Interviewer: The target is a bacterial group II intron reverse transcriptase/maturase, possibly a single domain of it.

Target sequence: MDNANPFCIAKRDVWDAYKRVRANHGAAGVDGQSIEQFEEDVEHNLYRLWNRLCSGSYFPPPVRRVDIPKDEKSTRPLGIPTVCDRIAQTVATR

Starting minibinder: DEKKEAIKQLLSMIRINKGAREYLKKNGIDFEKLFSKDFTKDKDIVKYAEKRYAASQQIKNGEEPSEKEAREIFKNAVDAIVKYVKSQ

Computed backbone of the complex, before any changes:
């Protein structure tokens, strides 16, 4: 029964999601990993993500909370996902 | 509450996985309607959601769960949701 995974995700979808995240840039999340650092081992990083998405063992890390100006006297929190989670969430939109 | 978090994480994983969403659709289940349901009352859903969630601590500690075991737990969790929704 485990020879076929009915929940298998196409590797192409993960690579396409990565390309979209790369094009949009953005700050690192809680793991401190920039898109440039993610790219240093991109094949391994995407394979690990793909494998976890297929097996259902992917767990999104918490967002990194930063305060951005709301007005001149107050701030509003913004949650910055990790690069890996931005890729995973982009896969979800496909 | 760990039960609620485990179920939230399970639904998040299903949302990301197109195959799981299509499996629900084949069973007549609209994934988007699952967010309004309270699954904490179903023992099987809680069991597999928590079993899957416990594996996340292993991953955080740098340990890799068996791919086969992870796939089985995830499938069982999805099937428990299907069974529960059909019993309503």

Every structure and binding outcome here is computed, with none measured.

What does Val78Tyr do to the binder?

Designer: Predicted affinity decreases sharply. Val78, in helix 5, rests against the target's Phe7, but with tyrosine there the binder has no reliable placement. The large, polar-tipped ring probably needs more room than this spot offers. The starting sequence remains the working design.

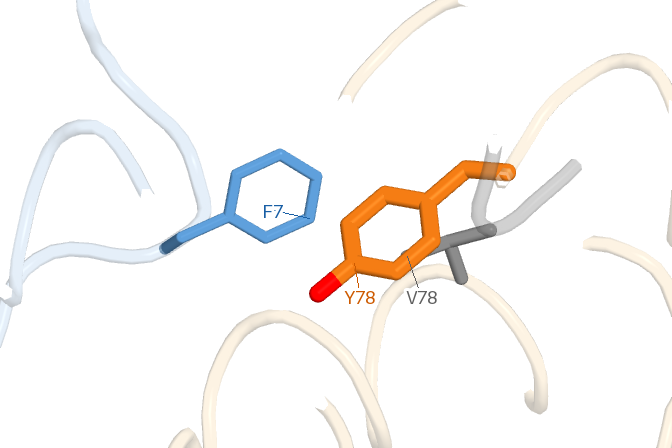
Val78Tyr beside target Phe7, with the old side chain gray, the new one orange and target residues blue. Each close-up shows one of several predicted models, with close polar atoms joined by dashes; some don't hold up in repeat predictions, and the text doesn't count them.

Interviewer: What about Ala70Phe, in the same helix?

Designer: Predicted affinity is essentially unchanged. Ala70 only grazes target Ser55 and Ser57, whereas phenylalanine lies against both and reaches Phe59. Binder Pro65 also gains contact with target Arg52 and Ser57, and Glu67 with Ser55. The ring fits, but the added contact brings no clear benefit, so Ala70 stays.

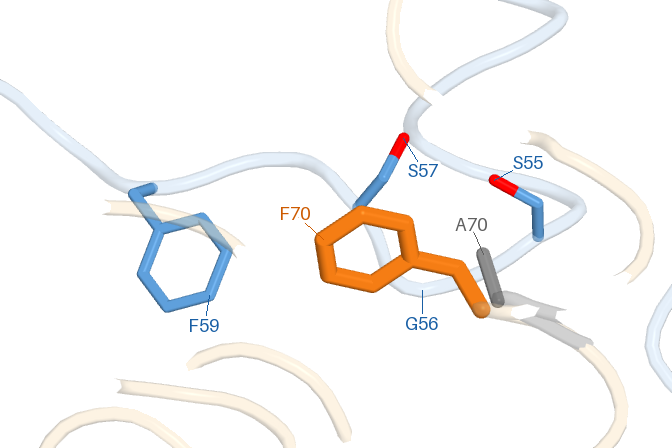
Ala70Phe with target Ser55, Gly56, Ser57 and Phe59.

Interviewer: How does Asn17Ser/Arg21Leu fare?

Designer: It is a much poorer predicted binder. Asn17, in the loop after helix 1, hydrogen-bonds to the backbone of target Phe7 and Leu53 and nestles against Phe7 and Ile9. The shorter serine keeps only faint contact. In helix 2, Arg21 brushes target Ala92 and Arg94, while leucine finds no lasting partner. Binder Lys18 gains a salt bridge to target Asp13, but Arg15 loses its hydrogen bond to target Gln89. Losing the asparagine's amide is the likelier cause, though the pair doesn't isolate it.

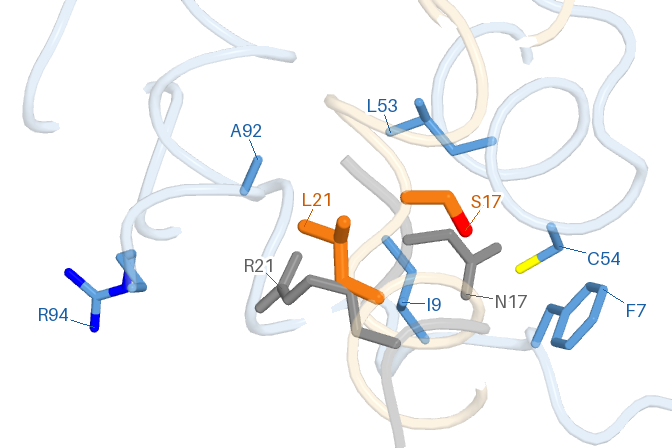
Asn17Ser/Arg21Leu with target Phe7, Ile9, Leu53, Ala92 and Arg94.

Interviewer: And Tyr53Phe/Ala70Gly?

Designer: The modelled interface deteriorates badly. Tyr53, in helix 4, skims target Phe59, and phenylalanine drifts out of steady contact. Gly70 retains just a trace of contact with target Ser55. The binder's Arg52 also loses its hydrogen bond to the backbone of target Tyr58. Either substitution could contribute, and neither is kept.

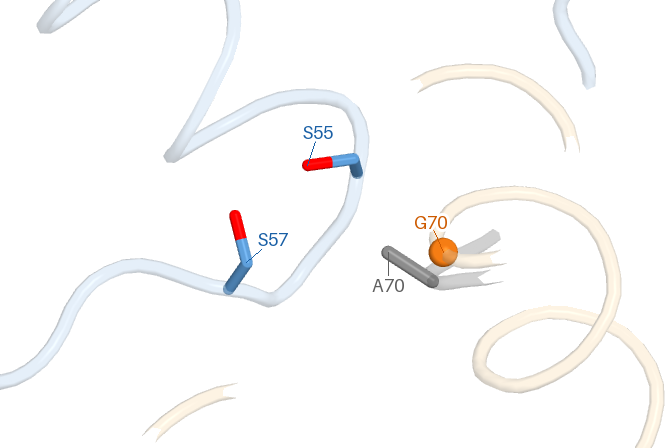
Ala70Gly with target Ser55 and Ser57.

Interviewer: What happens with Gln9Tyr/Met13Ser, both in helix 1?

Designer: This variant is far inferior by the score. Tyr9 settles onto target Phe59 and Pro60, which glutamine hardly reaches. But Met13 lies across target Leu53, Gly56 and Tyr58, and serine is too short and polar to cover that patch. Binder Glu67 gains a hydrogen bond to target Asn51, while Arg52 loses its bond to target Tyr58 and Arg71 leaves target Asn5. The missing methionine plausibly outweighs the new ring.

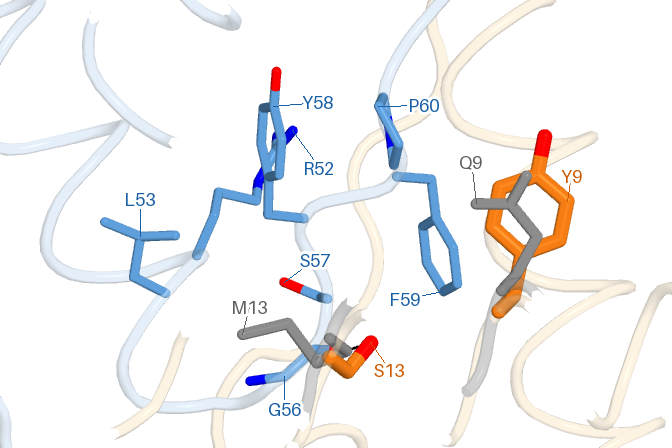
Gln9Tyr/Met13Ser with target Leu53, Gly56, Tyr58, Phe59 and Pro60.

Interviewer: What comes of Tyr53Phe/Phe74Leu?

Designer: Predicted affinity decreases steeply, and no dependable complex emerges. Phe74, in helix 5, sits against target Phe7 and Gly56. Glycine has no side chain, so a flat ring can lie close to its backbone, something branched leucine may do less well. With the hydroxyl of binder Tyr53 also gone, the blame can't be assigned.

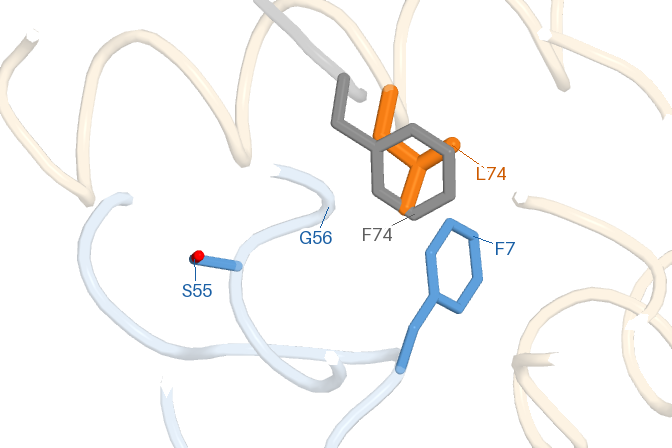
Phe74Leu with target Phe7, Ser55 and Gly56.

Interviewer: How about Met13Thr/Lys18Phe?

Designer: Here the modelled interface deteriorates greatly. Thr13 holds on to target Gly56 but gives up Leu53 and Tyr58. Position 18, in helix 2, just grazes target Arg94 with either side chain. Binder Asn17 stops resting on target Phe7 and Ile9, and Arg15 loses its bond to Gln89. Both variants that shorten Met13 suffer, which suggests its reach matters, although each carries a second substitution.

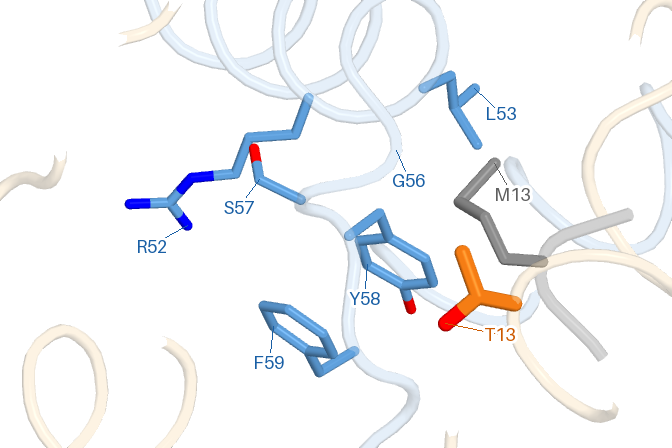
Met13Thr with target Leu53, Gly56 and Tyr58.

Interviewer: What is the result of Arg71His/Phe74His?

Designer: A far poorer predicted binder, with no trustworthy docking position. Arg71 extends from helix 5 along target Asn5 and Ser55, and histidine has less reach. At binder position 74, histidine puts a smaller, polar ring where phenylalanine meets target Phe7 and Gly56. Both changes could weaken this face of the helix.

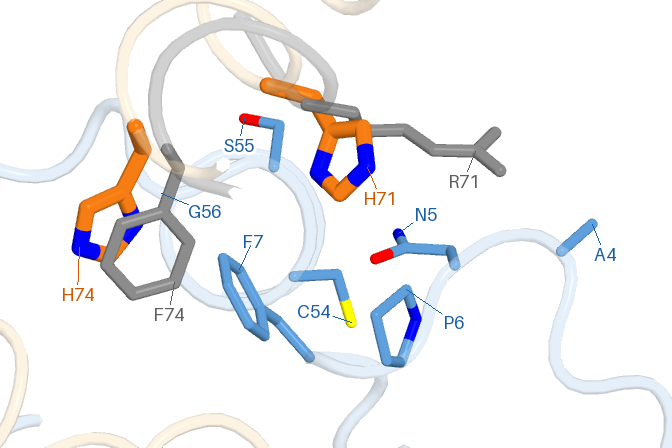
Arg71His/Phe74His with target Asn5, Phe7, Ser55 and Gly56.

Interviewer: And Ala70Trp/Val78Lys?

Designer: By the score it is greatly inferior, and its placement is again unresolved. Lysine brings a charge to where valine meets the nonpolar ring of target Phe7. Tryptophan may crowd target Ser55 and Ser57, but phenylalanine fits at binder position 70, so bulk isn't necessarily the problem.

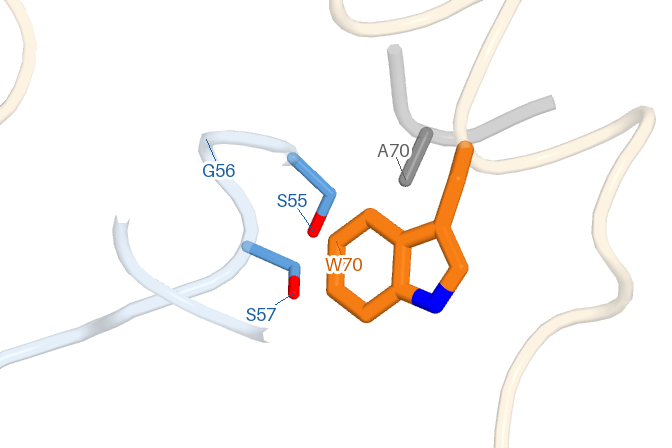
Ala70Trp, laid onto the earlier design's pose, with target Ser55, Gly56 and Ser57.

Interviewer: What does Ala70Gly do alone?

Designer: Predicted affinity decreases substantially. Little changes locally, as the slight contact with target Ser57 disappears and that with Ser55 remains. Farther off, binder Arg52 and Ile59 come away from target Phe59, and Arg15 loses its bond to Gln89. Glycine tends to destabilize helices, so it may loosen helix 5 and shift the binder. This substitution could by itself account for the Tyr53Phe/Ala70Gly result.

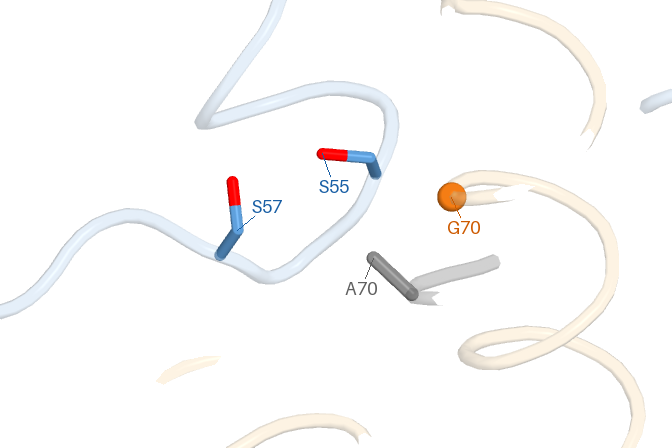
Ala70Gly with target Ser55 and Ser57.

Interviewer: And Phe74His alone?

Designer: The modelled interface deteriorates severely, leaving no credible binding arrangement. So this substitution does the damage even with binder Arg71 intact. Histidine is flat and aromatic too, which suggests that target Phe7 and Gly56 call for phenylalanine's size and hydrophobicity as well as its shape.

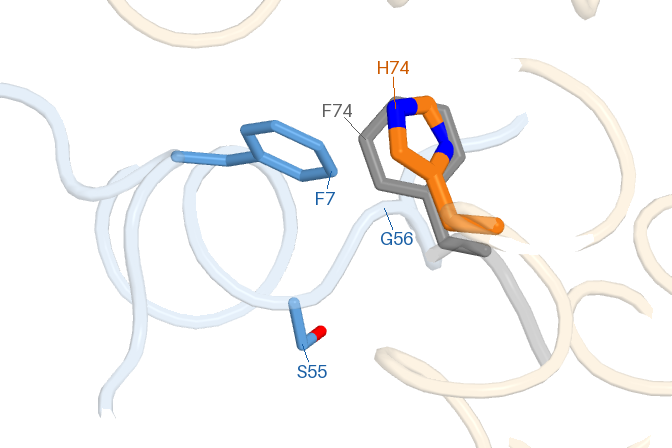
Phe74His with target Phe7, Ser55 and Gly56.

Interviewer: How does Ala70His compare?

Designer: It is a poorer predicted binder, though the loss is smaller than with glycine. Histidine leans on target Ser57, and binder Ile16 gains contact with target Val91, but binder Arg52 and Ile59 again lose target Phe59. That shared loss may matter, though the contacts don't show why phenylalanine is tolerated and histidine isn't. The working design is still the starting sequence.

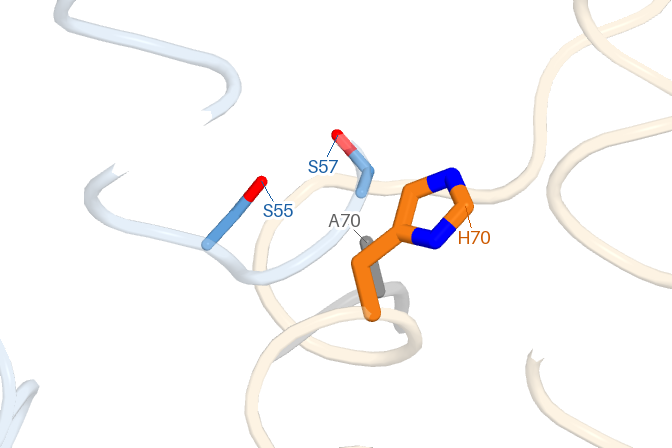
Ala70His with target Ser55 and Ser57.

Interviewer: What about Glu67Val?

Designer: Predicted affinity increases. Glu67, in helix 5, lies against target Asn51, while valine only brushes Ser55, so the contacts don't explain the gain. Perhaps it helps to remove a charge that has no salt-bridge partner on the target. This variant becomes the working design.

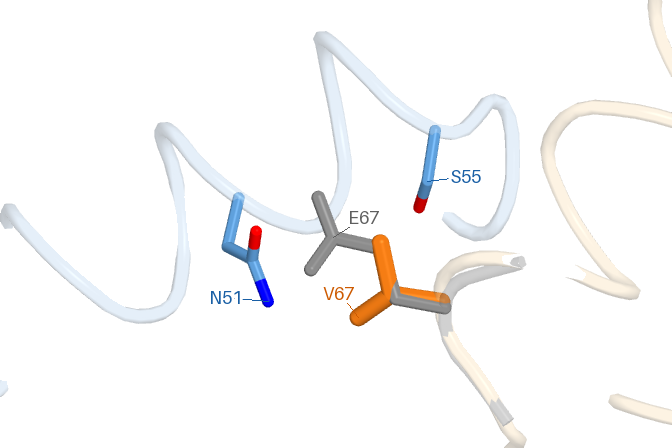
Glu67Val with target Asn51 and Ser55.

Interviewer: On that background, what does Ile16Leu/Ala70Ser do?

Designer: The modelled interface improves. Leu16, in helix 1, keeps isoleucine's contact with target Tyr58 and trades Ala92 for Gln89. Ser70 sits against target Ser55, which alanine only grazes. Binder Gln9 now rests on target Phe59, and Arg21 hydrogen-bonds to the backbone of target Ala92. These small changes of shape may seat the binder more snugly, but neither can be credited alone. Both join Val67 in the working design.

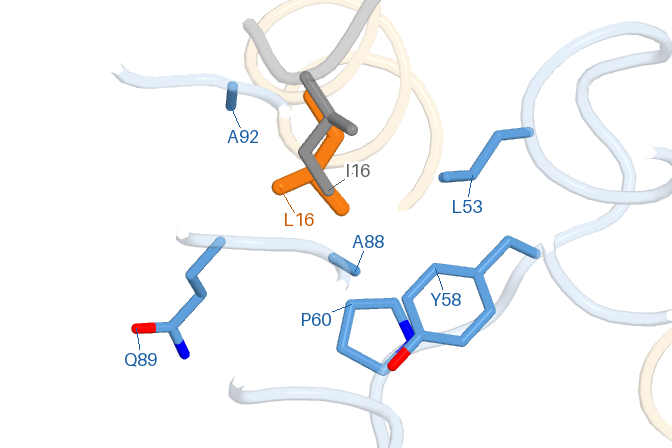
Ile16Leu with target Tyr58, Gln89 and Ala92.

Interviewer: How does Ala20Tyr fare?

Designer: It is far inferior to the working design by the score, and no convincing complex forms in the model. Ala20, in helix 2, sits directly against target Phe7, alongside binder Asn17, Tyr23, Phe74 and Val78. Tyrosine probably fills space that the target's ring needs, so the alanine stays.

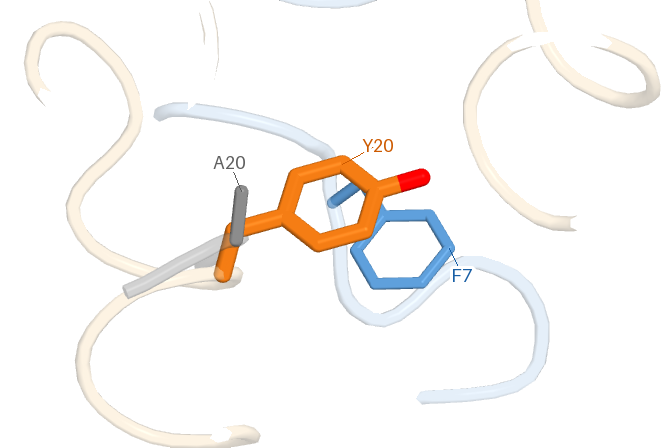
Ala20Tyr with target Phe7.

Interviewer: What about Arg52His, in the binder's helix 4?

Designer: Predicted affinity decreases by a wide margin. The arginine hydrogen-bonds to the backbone of target Gly56 and Tyr58 and lies against Phe59. Histidine keeps only the Gly56 bond. Binder Ile59 gains contact with target Ser57, and Lys60 with Phe59, but Tyr53 and Ala55 lose Phe59, and Met13 loses Leu53. Arginine's length and its several hydrogen-bond donors seem suited to spanning this target loop, and it is retained.

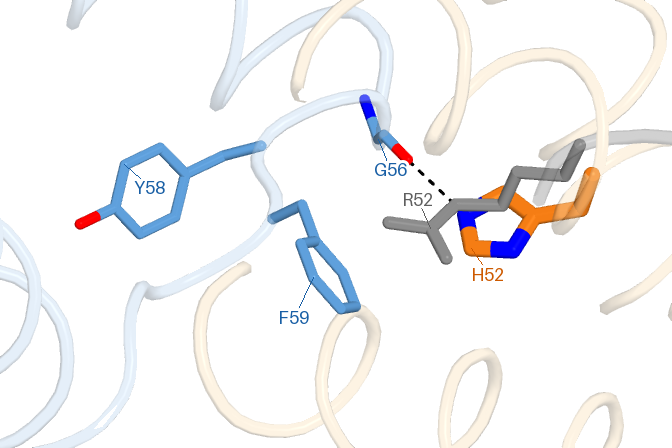
Arg52His with target Gly56, Tyr58 and Phe59.

Interviewer: And Val67Leu/Val78Ile?

Designer: The modelled interface holds about level. Leu67 reaches target Asn51, where valine merely brushes Ser55, and Ile78 meets target Phe7 as valine does. Slightly larger aliphatic side chains appear acceptable together, without a clear advantage, so neither is adopted.

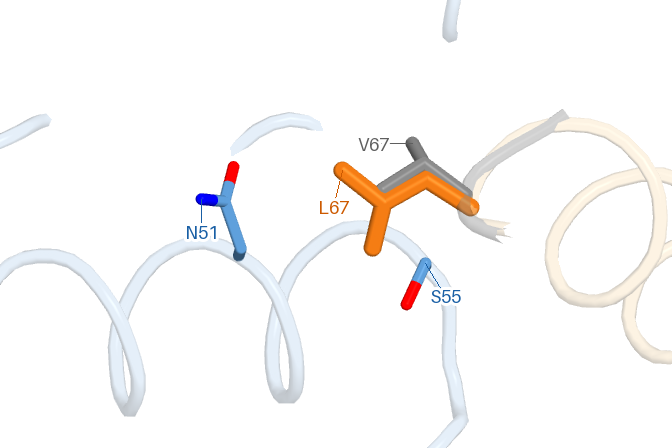
Val67Leu with target Asn51 and Ser55.

Interviewer: Which design comes out best overall?

Designer: The one carrying Ile16Leu/Glu67Val/Ala70Ser. It is a better predicted binder than the start, and its interface is modelled with confidence.

Final sequence: DEKKEAIKQLLSMIRLNKGAREYLKKNGIDFEKLFSKDFTKDKDIVKYAEKRYAASQQIKNGEEPSVKESREIFKNAVDAIVKYVKSQ

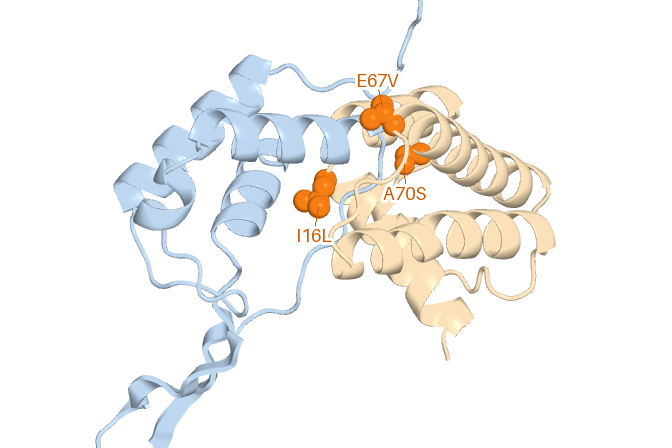
The whole final complex, with the target pale blue, the binder pale orange and the side chains that differ from the start as orange spheres.

Interviewer: What does this target want from a binder?

Designer: The predictions favor a close, largely nonpolar enclosure for target Phe7. That means binder Ala20 staying small, a hydrophobic ring at 74, and valine or isoleucine at 78, with Tyr23 and Lys75 alongside. They also favor side chains that hydrogen-bond to the target's backbone: binder Arg52 for Gly56 and Tyr58, and probably Asn17 for Phe7 and Leu53.

Long, nonpolar Met13 appears to suit the patch formed by target Leu53, Gly56 and Tyr58, while the binder's helix 4 covers target Phe59. The gains come from modest changes around these anchors: valine replacing glutamate at binder position 67, and Leu16 paired with Ser70.

The predictions argue against tyrosine at 20 or 78, histidine at 52, 70 or 74, and glycine at 70. Less certainly, because those substitutions come in pairs, they disfavor shortening 13 or 17 and placing a charge at 78. Extra contact alone, as with Phe70, does not guarantee higher predicted affinity.